# Designing a minibinder against a DUF4832 domain-containing protein

The target was a DUF4832 domain-containing protein from Cystobacterineae.

Target sequence: MSKGYLVLFMDLPNGSLGAAFPPAGKGSVDLSNNFLGRQEIGYYEAELSPGTYARLKQLHGGIDFSALPVTTELPPDTKTVSVGESSDGEDIDTRTFPLHAVPDALEPLLNEMRKAAEHMLTRPLRVLRGEGAPTSPRFPLEKPVSFEVTLRNVGTQAIETENPFVPHAPDRTNLRLLVTKDKQPGQLREGDSLWMELGMENVHPPEGQKPPEGRRLTMKPGAELRFVVRKKMLSAPGPYRAALTYFTSRGERGLETMEGQLTLDLGRFEVVQSAPNAQP

Starting binder sequence: MKPAFKRYMKMSKNMRIIVQLLRRLAKKGFISAKEAKDLILSNPDMTFEDVEKYLEELGDDSPEMQRVLRYVRAAKEYAKTEPERNILKTYYGV

Co-folded model of the target and the binder:
Amino acid sequence: MSKGYLVLFMDLPNGSLGAAFPPAGKGSVDLSNNFLGRQEIGYYEAELSPGTYARLKQLHGGIDFSALPVTTELPPDTKTVSVGESSDGEDIDTRTFPLHAVPDALEPLLNEMRKAAEHMLTRPLRVLRGEGAPTSPRFPLEKPVSFEVTLRNVGTQAIETENPFVPHAPDRTNLRLLVTKDKQPGQLREGDSLWMELGMENVHPPEGQKPPEGRRLTMKPGAELRFVVRKKMLSAPGPYRAALTYFTSRGERGLETMEGQLTLDLGRFEVVQSAPNAQP
Amino acid sequence: MKPAFKRYMKMSKNMRIIVQLLRRLAKKGFISAKEAKDLILSNPDMTFEDVEKYLEELGDDSPEMQRVLRYVRAAKEYAKTEPERNILKTYYGV
């Protein structure tokens, strides 16, 4: 029964969080877009500590929402927070505020919600975690750059998720690669970064392994999916940094599939010009 | 927990904005409440491009609809590069 659930939706620097706080039992967090430092998406849940819901409900009930500013269509790049209550599981009555102008009256409620959500994030139930790194600290200018990627189910239940070895669309996988020159903040120029959808020719199983089959994969708790991303795309030597986005959509089997965008820091590497000693 | 609640908690921010827009349009009488509900339930991953096409096909030239269309178009353009921008902002403060 979802009646009386308190809810929080909050933008974060590199993702978004949704949290639900029931009158009794387990609270939950949904991450459909990750924190880069965490590199996880999915569903977390934990028992609320004693008295948490009562405290949240008291704080929520003490706020006169009719006295707060009514938001209109905010500019699309506005980071927001929304708080509310579910009346019957289909009507969630939320109020939304820009993060740069959160009313003071909301701060005690938001602080308590954040604390409870942080605890829930320690208890993954259906969660996909990713890690990646360059296969070498240096790549010759004439050769593709490449990265090892591992996705792991770090929760306690099986997940269903999209197979990166099978086309997501004609000639495209569910992977996107960002490569950018590794410069100081504020020094990036147009052309310093490349954001590309990867094709099947760019995604390889580890040496000696067959790619898994099927549009969607079932990953038991602890299961891993490993692949190599390889792309020739750089025209200048120098230091670079890369990130990968893995997209997975809801499948036909309902609400228990993995959904969202998992973004991975692939780290730093250098592109080097070949030494001329072998090519005078 | 009701399936609709679970679905709502998994919605992207963009989809939640779209739900709010469609519900407001229905409340103001630009579309029926049934049509808004059917769109939301049938299309849990709508984009601003999808919404733009839908609103354009309605053919409503009223000032309110024109304002909503301008918003949807701006949001559509922003969404095209949002993942790249978020990564770059995190790494380089741009």

All structures and binding changes described here were computed predictions, not experimental observations.

## The target's Phe9 surface and Glu73 loop

Step 1 changed the binder's Lys10 to Val and Tyr71 to Leu. Lys10 had only grazed the target near Asp30 and Glu259, while Tyr71 lay against the target's Glu73 and hydrogen-bonded to the Leu74 backbone. The variant was predicted to bind far less strongly than the incumbent, the best design so far. No reliable bound arrangement emerged, so contacts could not explain the loss.

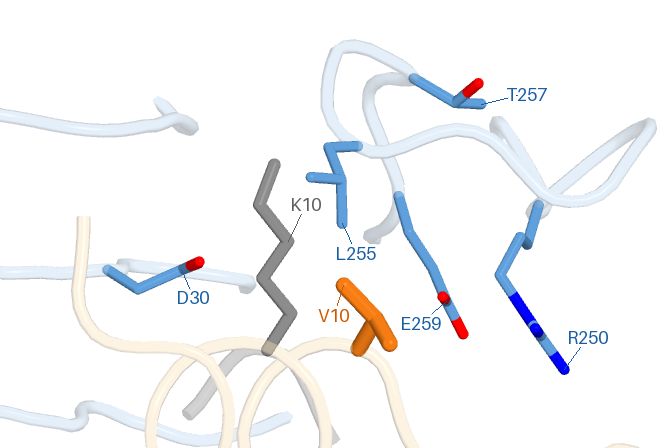
Lys10 to Val, with the old side chain in gray, the new one in orange, and target residues including Asp30, Leu255 and Glu259 in blue. Dashes in these pictures mark polar contacts in a single prediction; a bond that most other predictions lack is treated as absent in the text.

Step 2 changed Phe5 to Ile and Tyr71 to Arg. Phe5 had spanned a broad target patch including Tyr5, Val7, Ala20 and Ile92, while Tyr71 met the target's Glu73 and Leu74. Predicted binding suffered greatly. Ile5 reached only the target's Tyr5 and Ile92, Arg71 lacked the backbone hydrogen bond, and the binder's Arg24 lost its salt bridge to target Glu73. Either site could have been responsible.

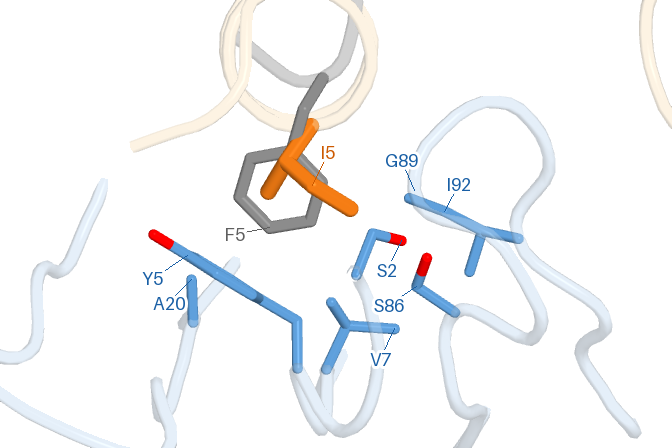
Phe5 to Ile among the target's Tyr5, Val7, Ala20 and Ile92.

Step 3 changed Arg16 to Lys and Arg24 to Val. Arg16 had rested on the target's Phe9, and Arg24 had paired with its Glu73. This binder was a far weaker predicted hit than the incumbent. It shifted on the target, with Lys16 scarcely reaching Phe9 and Val24 meeting the target's Val70 and Thr72. The arginines may have helped set the orientation, one through its flat guanidinium group and the other through charge.

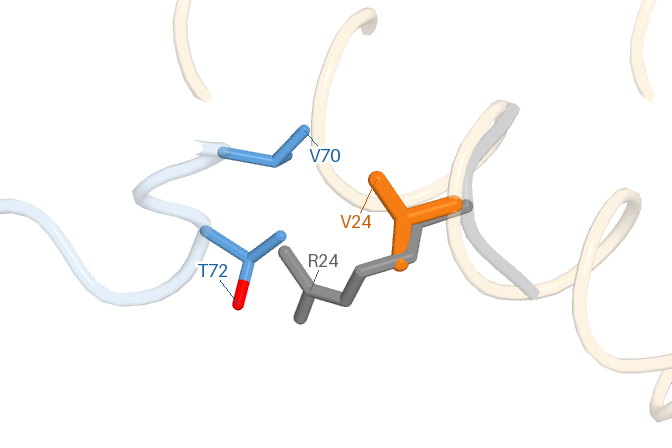
Arg24 to Val beside the target's Val70 and Thr72, with the old binder laid onto the new pose.

Step 4 changed Phe5 to Tyr and Met9 to Phe. Both old residues had touched the target's Val7 and Ala20, and Met9 also covered its Phe9, Gly18 and Ala19. Following these substitutions, the modelled complex was less stable. The new tyrosine lost target Ile92, among other contacts, and the new phenylalanine missed the target's Phe9. A flexible methionine plausibly fitted these strands better than a rigid ring, although the added hydroxyl at position 5 could also have mattered.

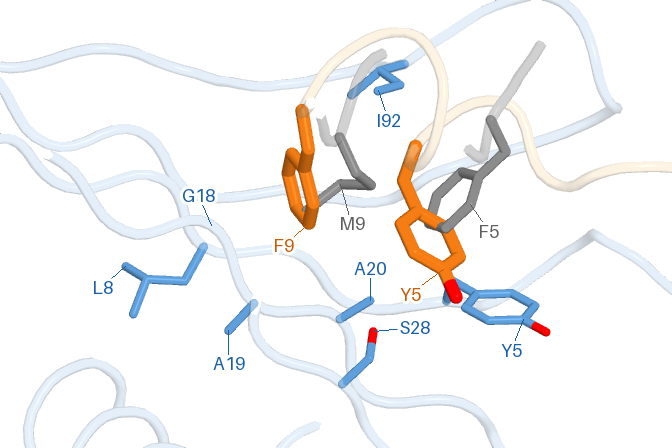
Phe5 to Tyr and Met9 to Phe near the target's Tyr5, Gly18, Ala19 and Ala20.

Step 5 changed Arg7 to Ser and Arg16 to Leu. Arg7 had touched the target's Leu255, near the like-charged Arg250, and Arg16 had lain on its Phe9. The pair amounted to a large downgrade in predicted binding. Leu16 contacted the target's Phe9 and Thr94, but Ser7 made almost no contact, and the binder moved, drawing its Phe5 off target Val7. Both steps that removed Arg16 thus shifted the binder, suggesting a positioning role without isolating it.

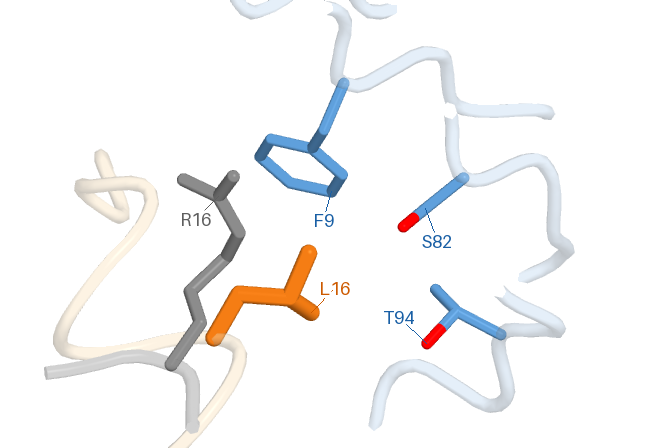
Arg16 to Leu beside the target's Phe9, Ser82 and Thr94.

## Around the binder's C-terminal helix

Step 6 changed Glu84 to Val and Tyr91 to Gly. Glu84 had touched the target's Leu178 and Trp195 and hydrogen-bonded to Ser193. Tyr91 had nestled against the target's Leu36 and Arg241, with a hydrogen bond to Asp265. The binder's computed hold was far weaker. Val84 kept only the tryptophan contact, and Gly91 hardly reached the target. Glycine both vacates space and destabilizes helices, making it the likelier cause.

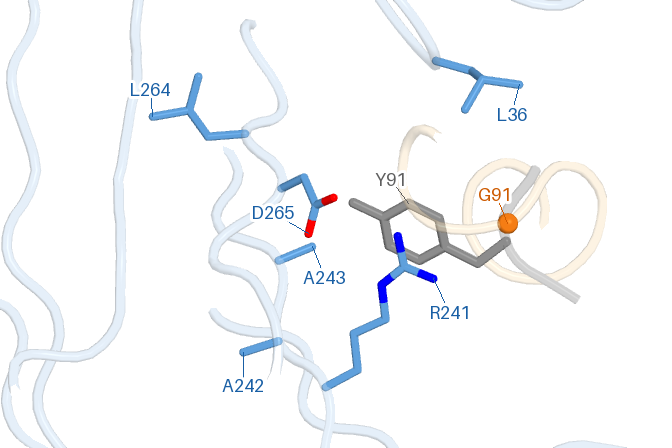
Tyr91 to Gly near the target's Leu36, Arg241 and Asp265.

Step 7 changed Tyr8 to Phe and Pro83 to Val. Tyr8 had lain against the target's Phe9 and Ile92, and Pro83 against its Trp195. The variant was predicted to bind more strongly than the incumbent, until then the starting design, and both substitutions were carried forward. Phe8 kept the same partners, Val83 added target Phe35, and the binder's Thr90 gained a hydrogen bond to target Asn14. Removing a hydroxyl from a nonpolar patch may have helped, as may replacing a helical proline.

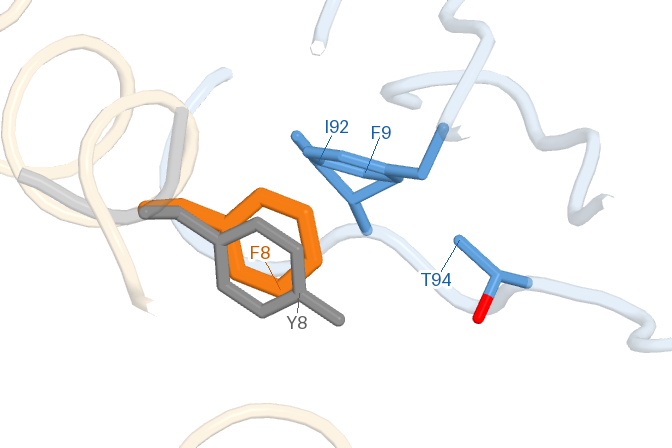
Tyr8 to Phe beside the target's Phe9, Ile92 and Thr94.

Step 8 changed Tyr71 to Gln and Tyr78 to Thr. In the new incumbent, both rings touched the target's Pro76, and Tyr71 still met its Glu73 and Leu74. Predicted binding suffered. Thr78 preserved its predecessor's contacts, whereas Gln71 retained only target Glu73. This pointed toward position 71, perhaps because an aromatic face packs well against proline.

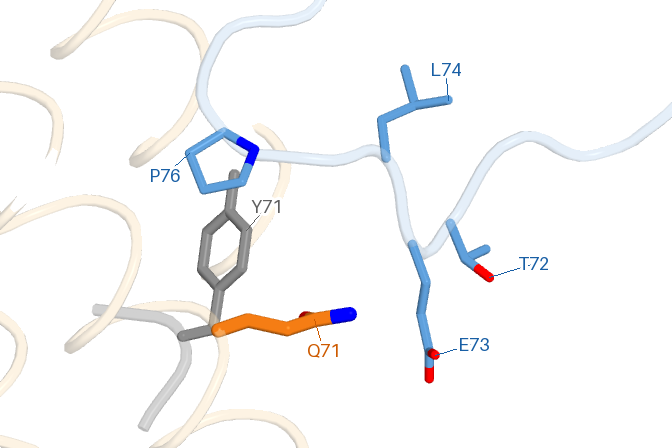
Tyr71 to Gln along the target's Glu73, Leu74 and Pro76.

Step 9 changed Tyr71 to Asn and Tyr91 to Trp. Tyr71 had lain along the same loop, while Tyr91 hydrogen-bonded to the target's Asp265 and Ala242 backbone. The result was a weaker predicted hit than the incumbent. Asn71 bonded to target Glu73 but lost the packing, and Trp91 touched more of the target but made neither hydrogen bond. Extra bulk apparently did not compensate for what the tyrosines had supplied.

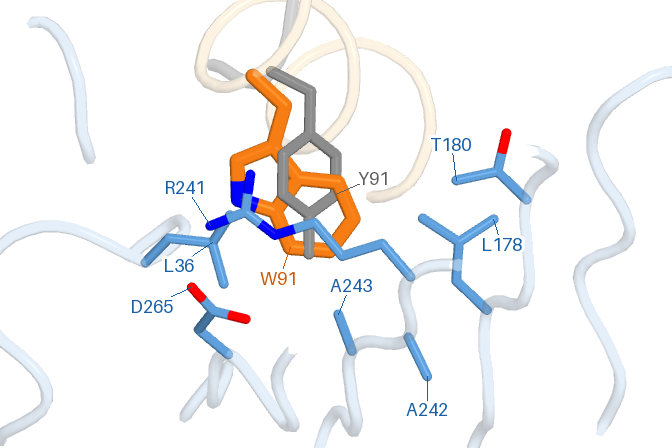
Tyr91 to Trp among the target's Leu36, Thr180, Arg241, Ala242 and Asp265.

## The binder's body and the flanks of the interface

Step 10 changed Ile31 to Glu and Tyr54 to Lys, neither of which had steadily contacted the target. Following these substitutions, the modelled complex was more stable, and the variant became the incumbent. The new residues also made no lasting target contact. Elsewhere, the binder's Phe8 reached target Thr94 and its Asn14 bonded to the target's Pro76 backbone, while other contacts disappeared. Any benefit was presumably indirect, since the contacts offered no clear explanation.

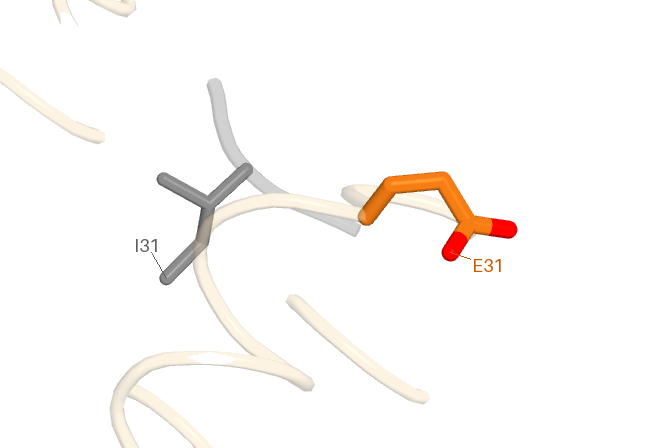
Ile31 to Glu, with no target residue near enough to be drawn.

Step 11 changed Pro3 to Tyr and Val83 to Gln. Pro3 had brushed the target's Leu255, and Val83 had touched its Phe35, Trp195 and Thr245. The pair was roughly neutral for predicted binding and was not kept. Tyr3 settled on target Leu255, while Gln83 retained the aromatic contacts and hydrogen-bonded to the target's Asn33 and Thr263. Those bonds may merely have repaid the cost of stripping water from an amide.

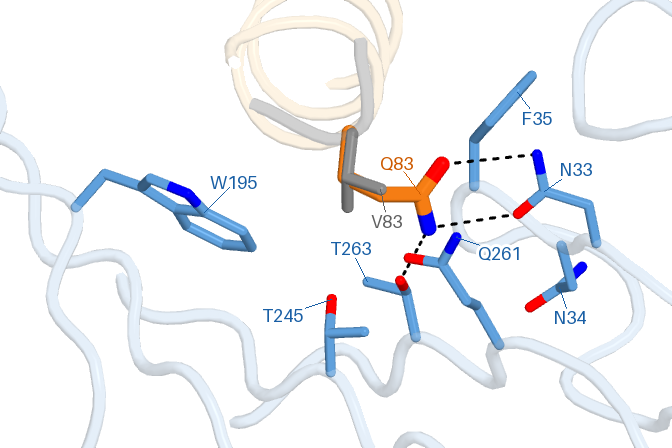
Val83 to Gln near the target's Asn33, Phe35, Trp195 and Thr263.

## The binder's first helix and the target's acidic residues

Step 12 changed Ala4 to Val and Phe5 to Leu. Ala4 had touched the target's Glu90, and Phe5 still covered its broad patch. The binder's predicted hold was stronger, and both substitutions entered the incumbent. Val4 only skimmed the surface, Leu5 met the target's Tyr5, Ser86 and Ile92, and the binder's Met1 backbone gained a hydrogen bond to that tyrosine. The footprint at position 5 had shrunk here too, so lost contacts alone could not explain the isoleucine and tyrosine results. Leucine's shape may have fitted better, but the accompanying substitutions and the incumbent also differed.

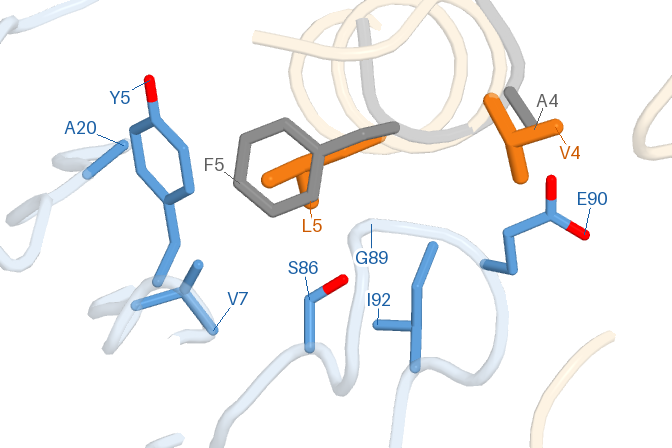
Phe5 to Leu and Ala4 to Val near the target's Tyr5, Ser86, Glu90 and Ile92.

Step 13 changed Arg67 to His and Ala74 to Phe. Arg67 had formed a salt bridge with the target's Glu73, and Ala74 had touched its Pro76. The variant was predicted to bind about as strongly as the incumbent, which stayed. His67 packed against and hydrogen-bonded to the same glutamate, probably a fair exchange, while the larger Phe74 found no additional partner.

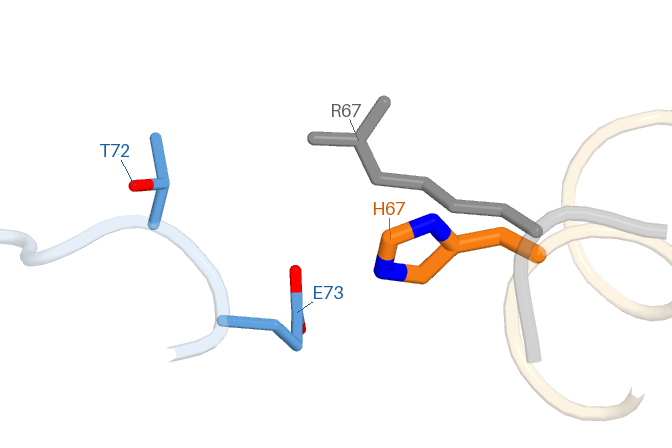
Arg67 to His beside the target's Thr72 and Glu73.

Step 14 changed Lys10 to Arg and Glu84 to Met. By then Lys10 formed a salt bridge with the target's Asp30, and Glu84 touched only its Trp195. Predicted binding was essentially unaffected, and neither substitution was kept. Arg10 paired with the target's Glu259 instead and bonded to the backbone of its Leu255 and Thr257, while Met84 remained on the tryptophan. One charge pair seemed to have replaced another, and position 84 apparently did not need its charge.

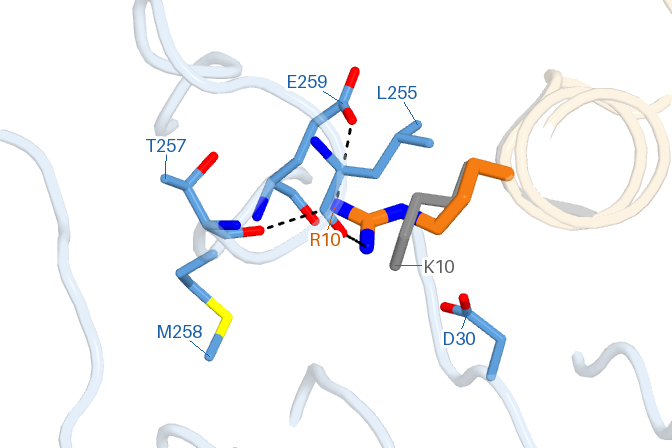
Lys10 to Arg among the target's Asp30, Leu255, Thr257 and Glu259.

## The whole interface

The best design carried Ala4 to Val, Phe5 to Leu, Tyr8 to Phe, Ile31 to Glu, Tyr54 to Lys and Pro83 to Val. It was predicted to bind far better than the start, with a confidently modelled interface.

Final binder sequence: MKPVLKRFMKMSKNMRIIVQLLRRLAKKGFESAKEAKDLILSNPDMTFEDVEKKLEELGDDSPEMQRVLRYVRAAKEYAKTEVERNILKTYYGV

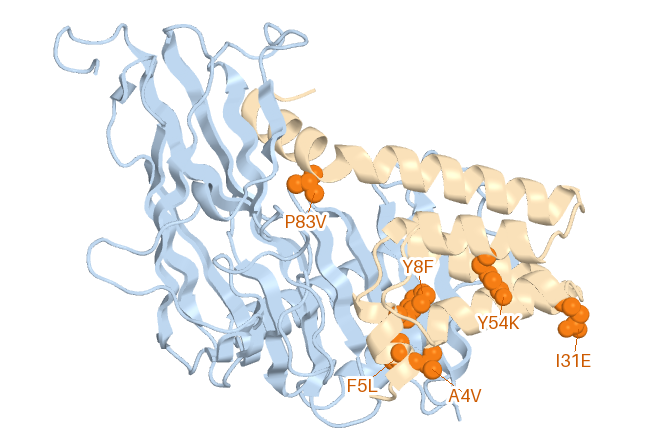
The final complex, with the target in pale blue, the binder in pale orange and side chains that differ from the start as orange spheres.

The predictions favored nonpolar side chains at binder positions 5, 8 and 9, where leucine, phenylalanine and methionine covered the target's strands around Tyr5, Phe9 and Ile92. They also favored the binder's Val83, Ile87 and Leu88 against the target's Trp195 and Leu178 surface, though glutamine seemed tolerable at 83. Tyrosine was preferred at binder position 71, against target Pro76, and at 91, where it combined packing with hydrogen bonds to the target's Ala242 and Asp265. Around these anchors, the binder's basic Lys10, Lys13, Arg23, Arg67 and Arg85 paired with acidic target residues.

The predictions disfavored designs that replaced Tyr71 or Arg16, put glycine or tryptophan at 91, or put phenylalanine at 9, although every substitution had a partner and individual blame remained uncertain. They gave no consistent reward for simply adding bulk or hydrogen bonds.